# Mutating a minibinder against TsaE

The target is the tRNA threonylcarbamoyladenosine biosynthesis protein TsaE from Verrucomicrobiota.

Target sequence: MQHVVSFISNSPEETFELGRQWASDVSSGWIIGLMGDLGTGKTQLIKGLSVGMGIEAIVSSPTFSLLQEHDEEGRLSLAHIDLYRLESQTEIVGAGLEHFLVSPHGVTAVEWYERWLVAKWQPGQALPESVHPSEGVTLRLAVLSDIGETEREIKYEDFSG

Starting minibinder: VFRFFVSRFDDDDRGERQLVELQARNNSKNTSRRFLFRLDDEEERREFQRLLRRFEARNDDIEIHFFFFFRR

The two are predicted to dock like this:
């Protein structure tokens, strides 16, 4: 059963709050894949997710590192990956990131997921076999779009293995 | 307290990427953070240096580990 959710955000604060609410949905083995151009709110959404998961704010710019992982004893971990600077799946595997994208122990949140997916995809379409989640893994795919000066659309869909 | 761990893997003969993994552990809060940077990318190298200086400036019980390696 396919269920596409569409959310209209009118501000960075609303995008952040959606991410905070997503923290109630995630558990071990979840992958959040975010797609969309610069400025559509991907980082803000993940910041909200991080706060909702109880993770203290971090000052590092996520666009300028491949991976930021947060781990605290007794809590669900978050791996934040930004694929913008990697050009291919081969580079992603070569950087040692594959297990975060296939079978994570905690939660993985990925900016520029289209670098891993490769195929053109939109919500409501069948998921390519190459990224279909394994047993115990849930993939939430979201496409973030600019639809006005202050308005962003976040369409997302969950796939379970 | 800062601790530095450096390791290097042998290269092949082609354009491998130099990576650094920075680990920062806060022993007082039982938390840890890992970062991965490509050192052949100017902006990632600058962010690694900026982040390192920020951790070094903190007056917390933080251990910092570096792992340098090459990946394709």
């Amino acid at each position: 059963m396919q269920h596409v959710v569409s959310f209209i955000s009118n501000s960075p604060e609303e995008t952040f709050e959606l991410g905070r609410q997503w923290a109630s949905d995630v558990s071990s083995g979840w992958i959040i894949g975010l797609m969309g151009d610069l400025g559509t709110g991907k980082t803000q959404l993940i910041k909200g997710l991080s706060v909702g998961m109880g993770i203290e704010a971090i000052v590092s710019s996520p666009t300028f590192s491949l991976l930021q992982e947060h781990d605290e004893e007794g809590r669900l971990s978050l791996a934040h990956i930004d694929l913008y600077r990697l050009e291919s799946q081969t580079e992603i595997v070569g950087a040692g990131l594959e297990h975060f994208l296939v079978s994570p122990h905690g939660v993985t949140a990925v900016e520029w997921y289209e670098r891993w997916l490769v195929a053109k995809w939109q919500p409501g379409q069948a998921l390519p076999e190459s990224v279909h989640p394994s047993e115990g893994v849930t993939l939430r795919l979201a496409v973030l779009s600019d639809i006005g000066e202050t308005e962003r659309e976040i369409k997302y869909e969950d796939f379970s293995g | 307290v800062f601790r530095f761990f450096v390791s290097r893997f042998d290269d092949d003969d082609r354009g491998e990427r130099q990576l650094v993994e920075l680990q920062a552990r806060n022993n007082s809060k039982n938390t840890s953070r890992r970062f991965l940077f490509r050192l052949d990318d100017e902006e990632e190298r600058r962010e690694f240096q900026r982040l390192l200086r920020r951790f070094e400036a903190r007056n917390d019980d933080i251990e910092i580990h570096f792992f340098f390696f090459f990946r394709r």

All structures and mutation effects here are computed, and none comes from experiment.

1. The first mutation is R34N, in the binder's third strand. The starting design cannot be placed reliably on the target, so the arginine has no contacts to describe. The variant underperforms in silico, and the starting design remains the incumbent. The asparagine version has no dependable pose either, which leaves the loss without a structural explanation.

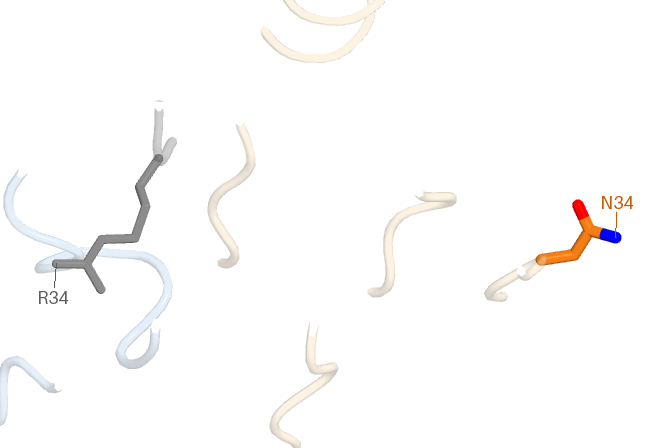
R34N, with the old binder laid onto the new pose, the old side chain gray and the new one orange; target residues would be blue, but none is close enough to draw. Here and below, any dashes link polar atoms that lie close in one sampled model; the text goes by what most predictions agree on, which may be fewer bonds.

2. R34E and L36K reverse one charge on the third strand and add another in place of a leucine. Neither original residue has an assignable partner. The modelled interaction gets weaker, and both mutations are dropped. With the placement still uncertain, contacts cannot say which change is responsible.

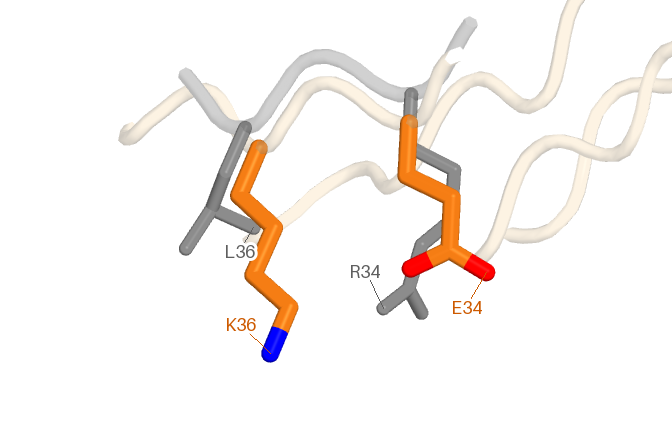
R34E and L36K, with the old binder laid onto the new pose and no target residue near enough to show.

3. S7T adds a methyl group to a binder loop serine, again with no known contacts beforehand. This variant outperforms the starting design in silico and becomes the incumbent. The binder now takes a defined position on the target, yet its T7 makes no consistent contact there. The effect may be indirect, perhaps through a beta-branched residue restricting the loop's shape.

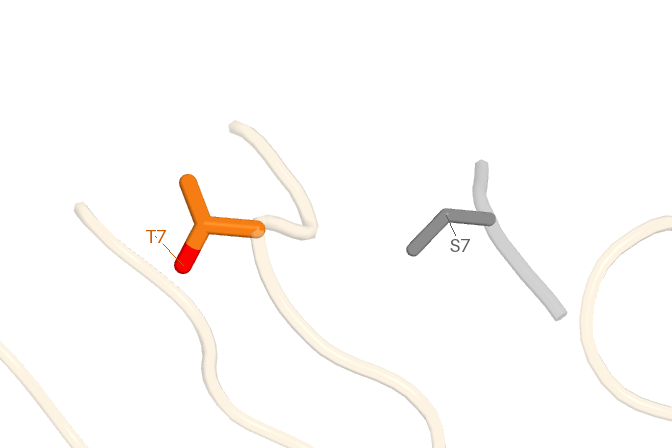
S7T, with the old binder laid onto the new pose and no target residue within drawing range.

4. F35Q puts a polar amide in place of a third-strand phenylalanine that rests against target Q68. The modelled interaction gets much weaker, so the phenylalanine stays. The variant no longer docks reliably. Since this is a single mutation, it suggests that the ring helps seat the strand, or supports the binder's fold, in a way glutamine cannot.

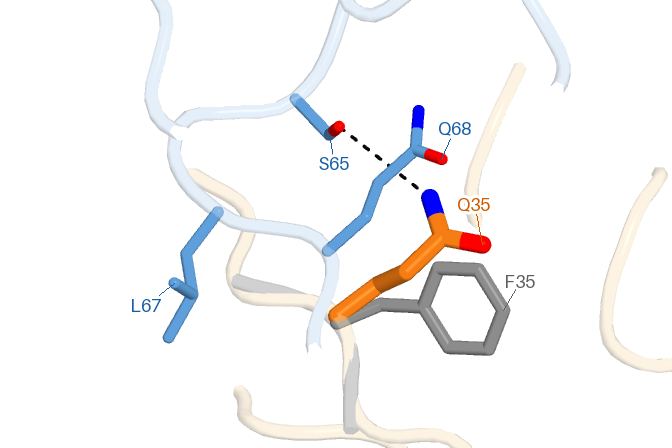
F35Q beside target S65, L67 and Q68.

5. R33S and R34Y change neighbouring arginines on the same strand. Binder R33 lies against target H70 and hydrogen-bonds to it, while binder R34 meets target E69 through backbone pairing, side-chain packing and a salt bridge. The pair underperforms badly in silico and is discarded. No trustworthy pose remains. Losing the charge opposite target E69 is a plausible cause, although the two mutations cannot be separated.

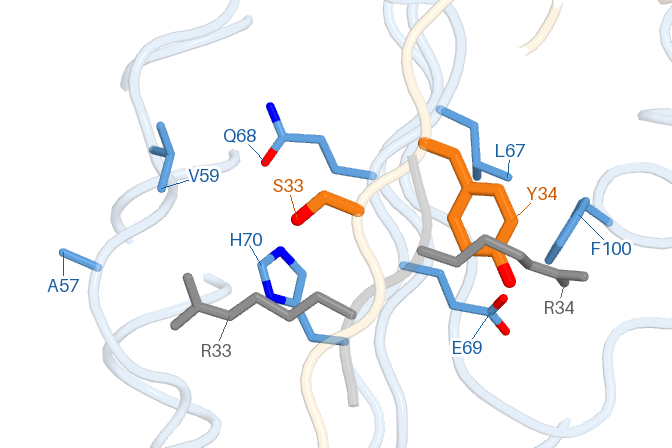
R33S and R34Y laid onto the earlier design's pose, near target residues including Q68, E69 and H70.

6. Next come R38L in the third strand and L51W in the helix. Binder R38 bonds to the backbone of target F64, touches target L66 and forms a salt bridge with target E91. It also hydrogen-bonds with target R85, whose positive charge lies close to its own. Binder L51 only grazes target P62. The modelled interaction gets stronger, and both mutations are carried forward. Binder L38 keeps the bonds made by its backbone and the L66 contact, while W51 sits properly against target P62. Elsewhere, binder R17 reaches the target R85 backbone, binder R33 loses its hydrogen bond to H70, and binder F55 leaves target V59. Less charge crowding at position 38 and a ring against proline could each help, but neither is isolated.

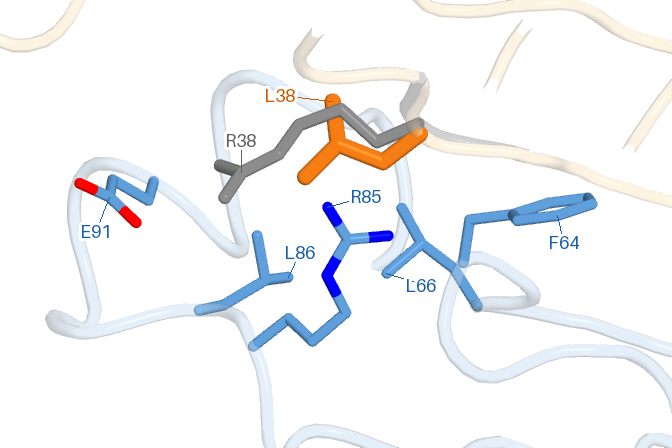
R38L among target F64, L66, R85, L86 and E91.

7. R14H and R34Q replace a loop arginine that forms salt bridges with target E87 and E91, and the strand arginine paired with target E69. Against the incumbent, the variant underperforms in silico and is set aside. Binder H14 has no lasting contact. Q34 keeps the backbone bond to target E69 and touches target L67, but the salt bridge is gone. The likely cost is poorer charge matching with the target's glutamates, at either site or both.

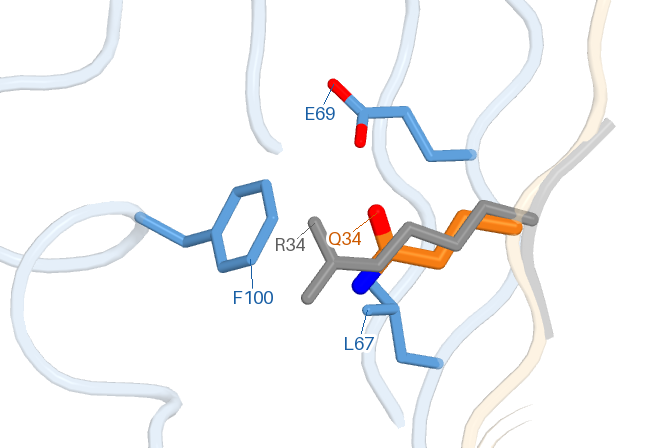
R34Q with target L67, E69 and F100.

8. R8T alters a binder loop residue with no regular target partner, and L38W enlarges the leucine lying against target L66. The result is a weaker modelled interaction, so neither is kept. Binder W38 retains the backbone bonds and extends to target L86 and A95, while binder R17 loses its hydrogen bond to target R85. The bulky ring may disturb its surroundings more than the extra packing repays, though R8T could contribute too.

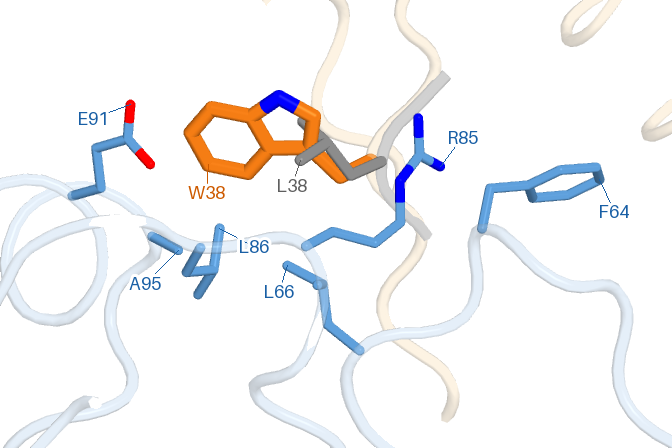
L38W with target F64, L66, R85, L86, E91 and A95.

9. L22I changes a second-strand residue that stays clear of the target, and R33D reverses the charge of the residue leaning on target H70. Together they outperform the incumbent in silico and are adopted. Binder D33 both touches and hydrogen-bonds to H70, while I22 remains uninvolved. Binder T31 also comes against target H70, and binder F69 against target G94. A short carboxylate is a natural hydrogen-bond acceptor for histidine, which makes R33D an attractive explanation, but an internal effect of L22I is not excluded.

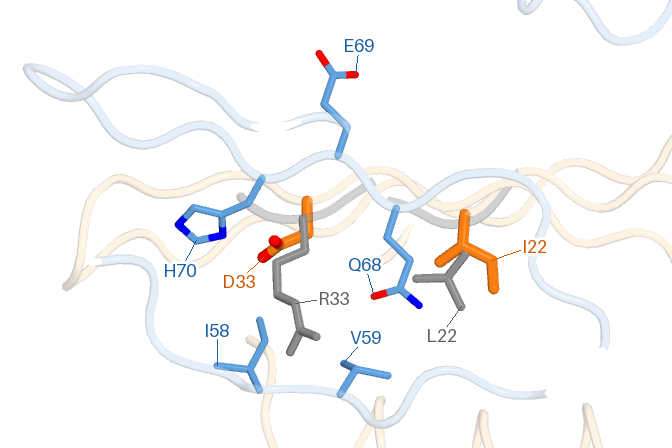
R33D and L22I, shown with target I58, V59, Q68, E69 and H70.

10. L38H places an imidazole where leucine meets target L66, and R58I replaces a helix arginine that just brushes target V59. The modelled interaction becomes far weaker, and the incumbent stands. Binder H38 keeps the leucine's contacts, and the new isoleucine settles against V59. Binder L19 and E47 gain contacts with target A95 and F64 respectively, but binder R17 loses target R85 and binder F69 loses target G94. These exchanges do not explain so large a drop. One possibility is that a polar ring is poorly suited to the space beside target L66.

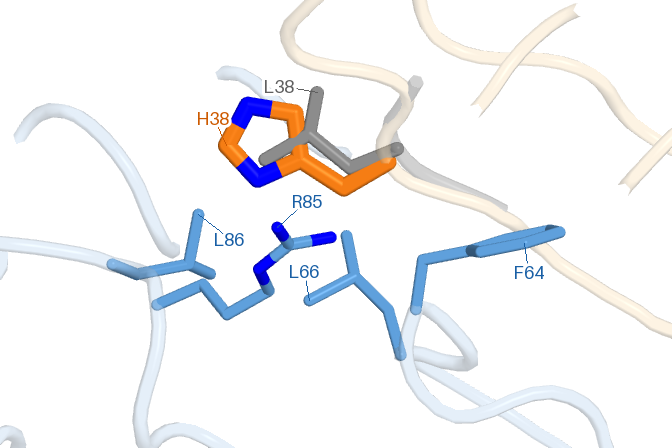
L38H next to target F64, L66, R85 and L86.

11. L38W now appears alone, replacing the same leucine against target L66. It underperforms in silico, and leucine is retained. The tryptophan again adds target L86 and A95 to its partners, and binder E47 meets target F64. However, binder R17 loses its bond to target R85, and binder F69 comes away from target G94. Tryptophan is thus unfavourable in the model without help from R8T, probably because accommodating it displaces useful neighbours.

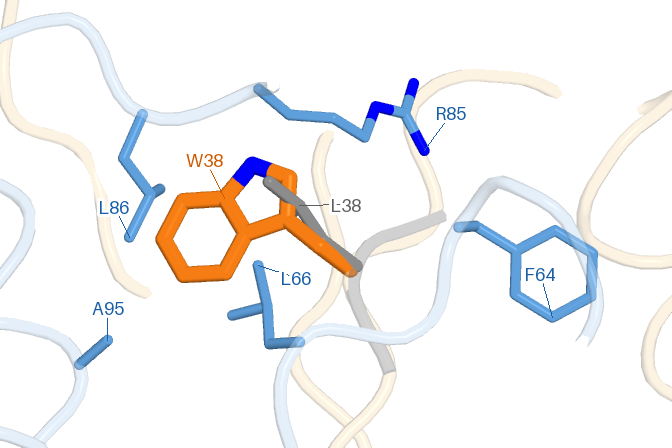
L38W surrounded by target F64, L66, R85, L86 and A95.

12. F55L and R58D both fall in the binder's helix, where F55 rests on target V59 and R58 skims it. The modelled interaction weakens, so the incumbent is unchanged. Binder L55 still reaches V59, whereas D58 has no stable partner. Binder L19 and D33 pick up target A95 and I58 respectively, while binder E44 loses target F64 and binder F69 loses target G94. A shift in how the helix sits could account for this, with either mutation responsible.

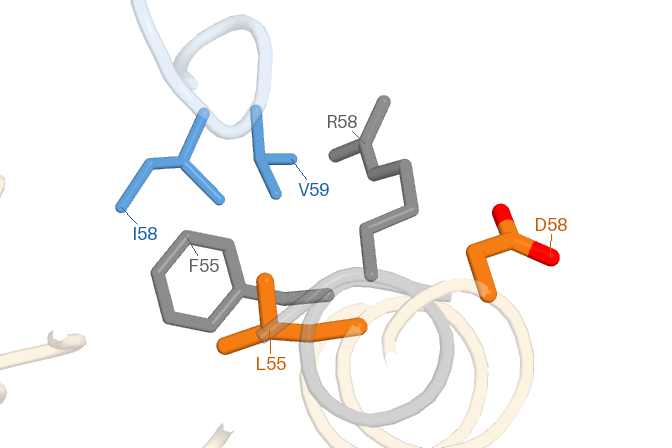
F55L and R58D near target I58 and V59.

13. F35G removes the third-strand ring touching target V59 and Q68, and F69M replaces a fourth-strand ring lying over target E91, G94 and A95. This combination underperforms in silico and is not kept. Binder G35 makes only marginal contact with target L67 and Q68. M69 preserves its predecessor's partners and adds target L86, and binder L38 and E47 gain target R85 and F64 respectively. Lost packing at position 35 is the likelier cause. Unlike the F35Q variant, this one still docks, so the ring is not indispensable to the pose in this background.

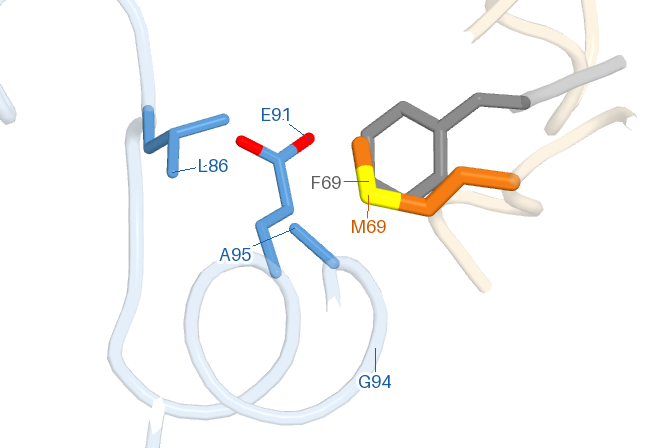
F69M with target L86, E91, G94 and A95.

14. L36D and F37D put adjacent carboxylates into the third strand. Binder L36 pairs its backbone with target L66 and L67 and nestles among those residues, A95 and L97. Binder F37 lies against target P62, F64 and S65. The modelled interaction gets much weaker, and both mutations are rejected. The variant has no reliable placement. Burying charges against this largely nonpolar surface would be costly, and aspartate is also a poor strand former.

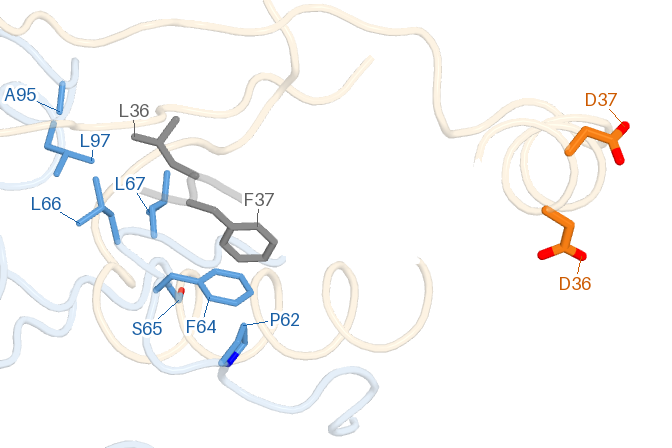
L36D and F37D laid onto the earlier design's pose, with target P62, F64, S65, L66, L67, A95 and L97.

15. F37L trims the side chain facing target P62, F64 and S65, while F69H makes the ring over target E91, G94 and A95 more polar. In silico the variant underperforms by a wide margin, and both phenylalanines stay. Binder L37 touches target P62, T63 and S65 but misses F64, which binder E44 also loses. Binder H69 has no persistent contact. New contacts from binder L19 to target A95, and from binder N26 and D33 to target I58, evidently do not compensate. Uncovering target F64, the patch around G94, or both may be the cause.

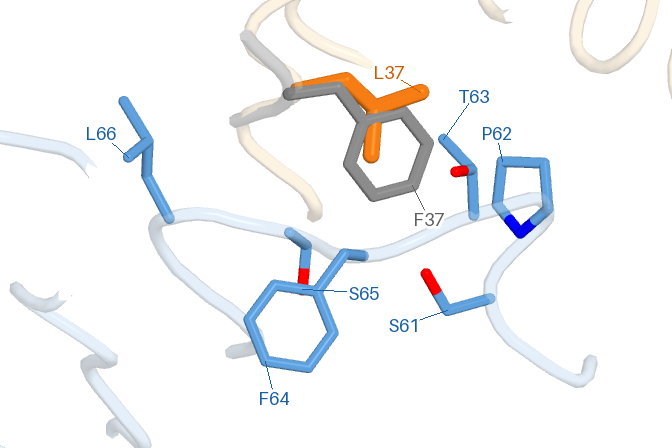
F37L along target S61, P62, T63, F64, S65 and L66.

16. F37Q changes only the ring that meets target P62, F64 and S65. A far weaker modelled interaction follows, and the mutation is dropped. The binder can no longer be positioned with confidence. This isolates position 37 as important, and it agrees with the aspartate and leucine variants in suggesting that this target loop favors a large aromatic partner.

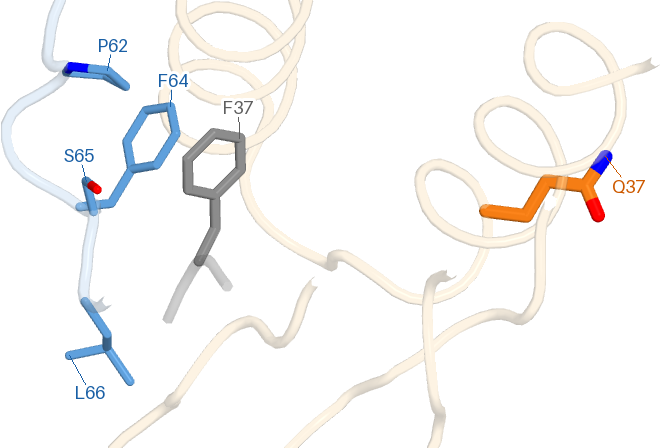
F37Q laid onto the earlier design's pose, beside target P62, F64, S65 and L66.

17. F35L substitutes a smaller hydrophobe for the ring against target V59 and Q68. The variant underperforms the incumbent in silico, so F35 remains. Leucine reaches the same partners, and binder L19, N26 and D33 gain target A95, I58 and A57 respectively. Meanwhile, binder L36 loses target L97 and binder E44 loses target F64. Taken with glutamine and glycine, this suggests that the size and flat shape of phenylalanine help position the strand.

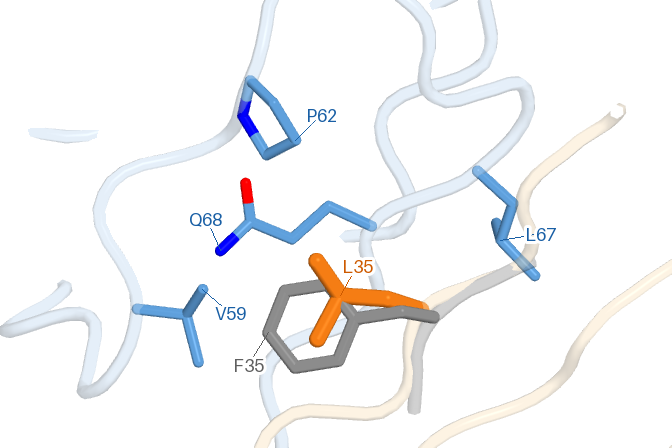
F35L with target V59, P62, L67 and Q68.

18. E44D shortens a helix glutamate that touches target F64 and forms a salt bridge with target R85. It comes with R71M, at a loop arginine near the binder's C-terminus that scarcely reaches target E91. The modelled interaction gets stronger, making this the incumbent. Binder D44 keeps the salt bridge, and M71 lies across target E91, G94 and A95. Binder L19 gains target A95, and binder E47 meets target F64 as binder residues 39 and 44 leave it. Binder L38 gives up its backbone bonds to target F64 and R85 and now rests against R85. Methionine plausibly suits the shallow surface left by glycine and alanine, but its share of the gain cannot be separated from that of E44D.

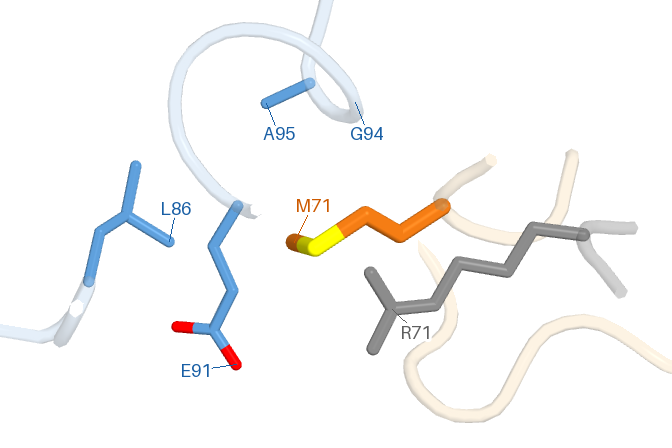
R71M, with the old binder laid onto the new pose, beside target L86, E91, G94 and A95.

19. V6L in the first strand and D11N in a loop change binder residues that have no sustained contact with the target. The modelled interaction is essentially unchanged, and the incumbent is kept. Neither new side chain engages the target, which probably explains the neutral result, although binder M71 now also touches target L86.

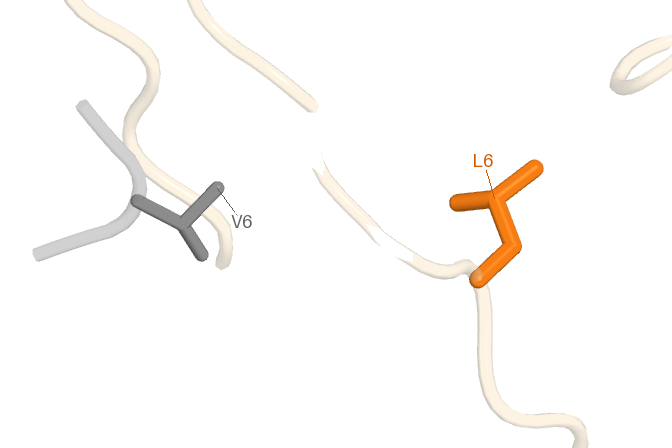
V6L, with the old binder laid onto the new pose and no target residue close enough to appear.

The best design comes from trial 18 and carries S7T, L22I, R33D, R38L, E44D, L51W and R71M. It far outperforms the starting design in silico, and its interface is predicted with confidence.

Final sequence: VFRFFVTRFDDDDRGERQLVEIQARNNSKNTSDRFLFLLDDEEDRREFQRWLRRFEARNDDIEIHFFFFFMR

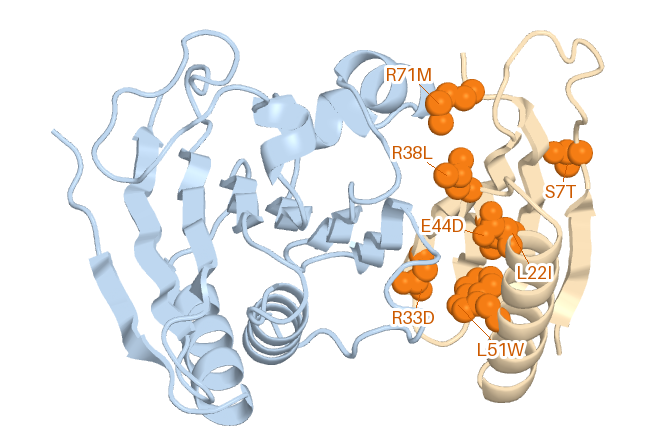
The whole final complex, with the target pale blue, the binder pale orange and side chains that differ from the start as orange spheres.

The predictions favor a binder that lays a strand alongside target residues 66 to 72. In the final model, the backbones of binder S32, R34 and L36 pair with target D71, E69 and L66/L67 respectively. The middle of that strand does best with nonpolar side chains: phenylalanine at 35 against target I58 and Q68, leucine at 36 against target L66, L67 and L97, phenylalanine at 37 against target F64 and S65, and leucine at 38 against target L66 and R85. Single mutations support the choices at 35, 37 and 38, while the evidence at 36 comes from pairs.

Around this core, the models favor matched polar groups. Binder R34 faces target E69, binder D33 bonds to target H70, and binder D40 and D44 form salt bridges with target R85. A nonpolar side chain such as binder M71 appears to suit the target helix around G94 and A95. Threonine at binder position 7 is also favored, despite making no direct contact.

The predictions argue against polar or charged side chains at binder positions 35 to 38, against shrinking either phenylalanine there, and against removing the positive charge at 34. They also disfavor tryptophan at 38, which touches more of the target than leucine does and still gives a weaker modelled interaction.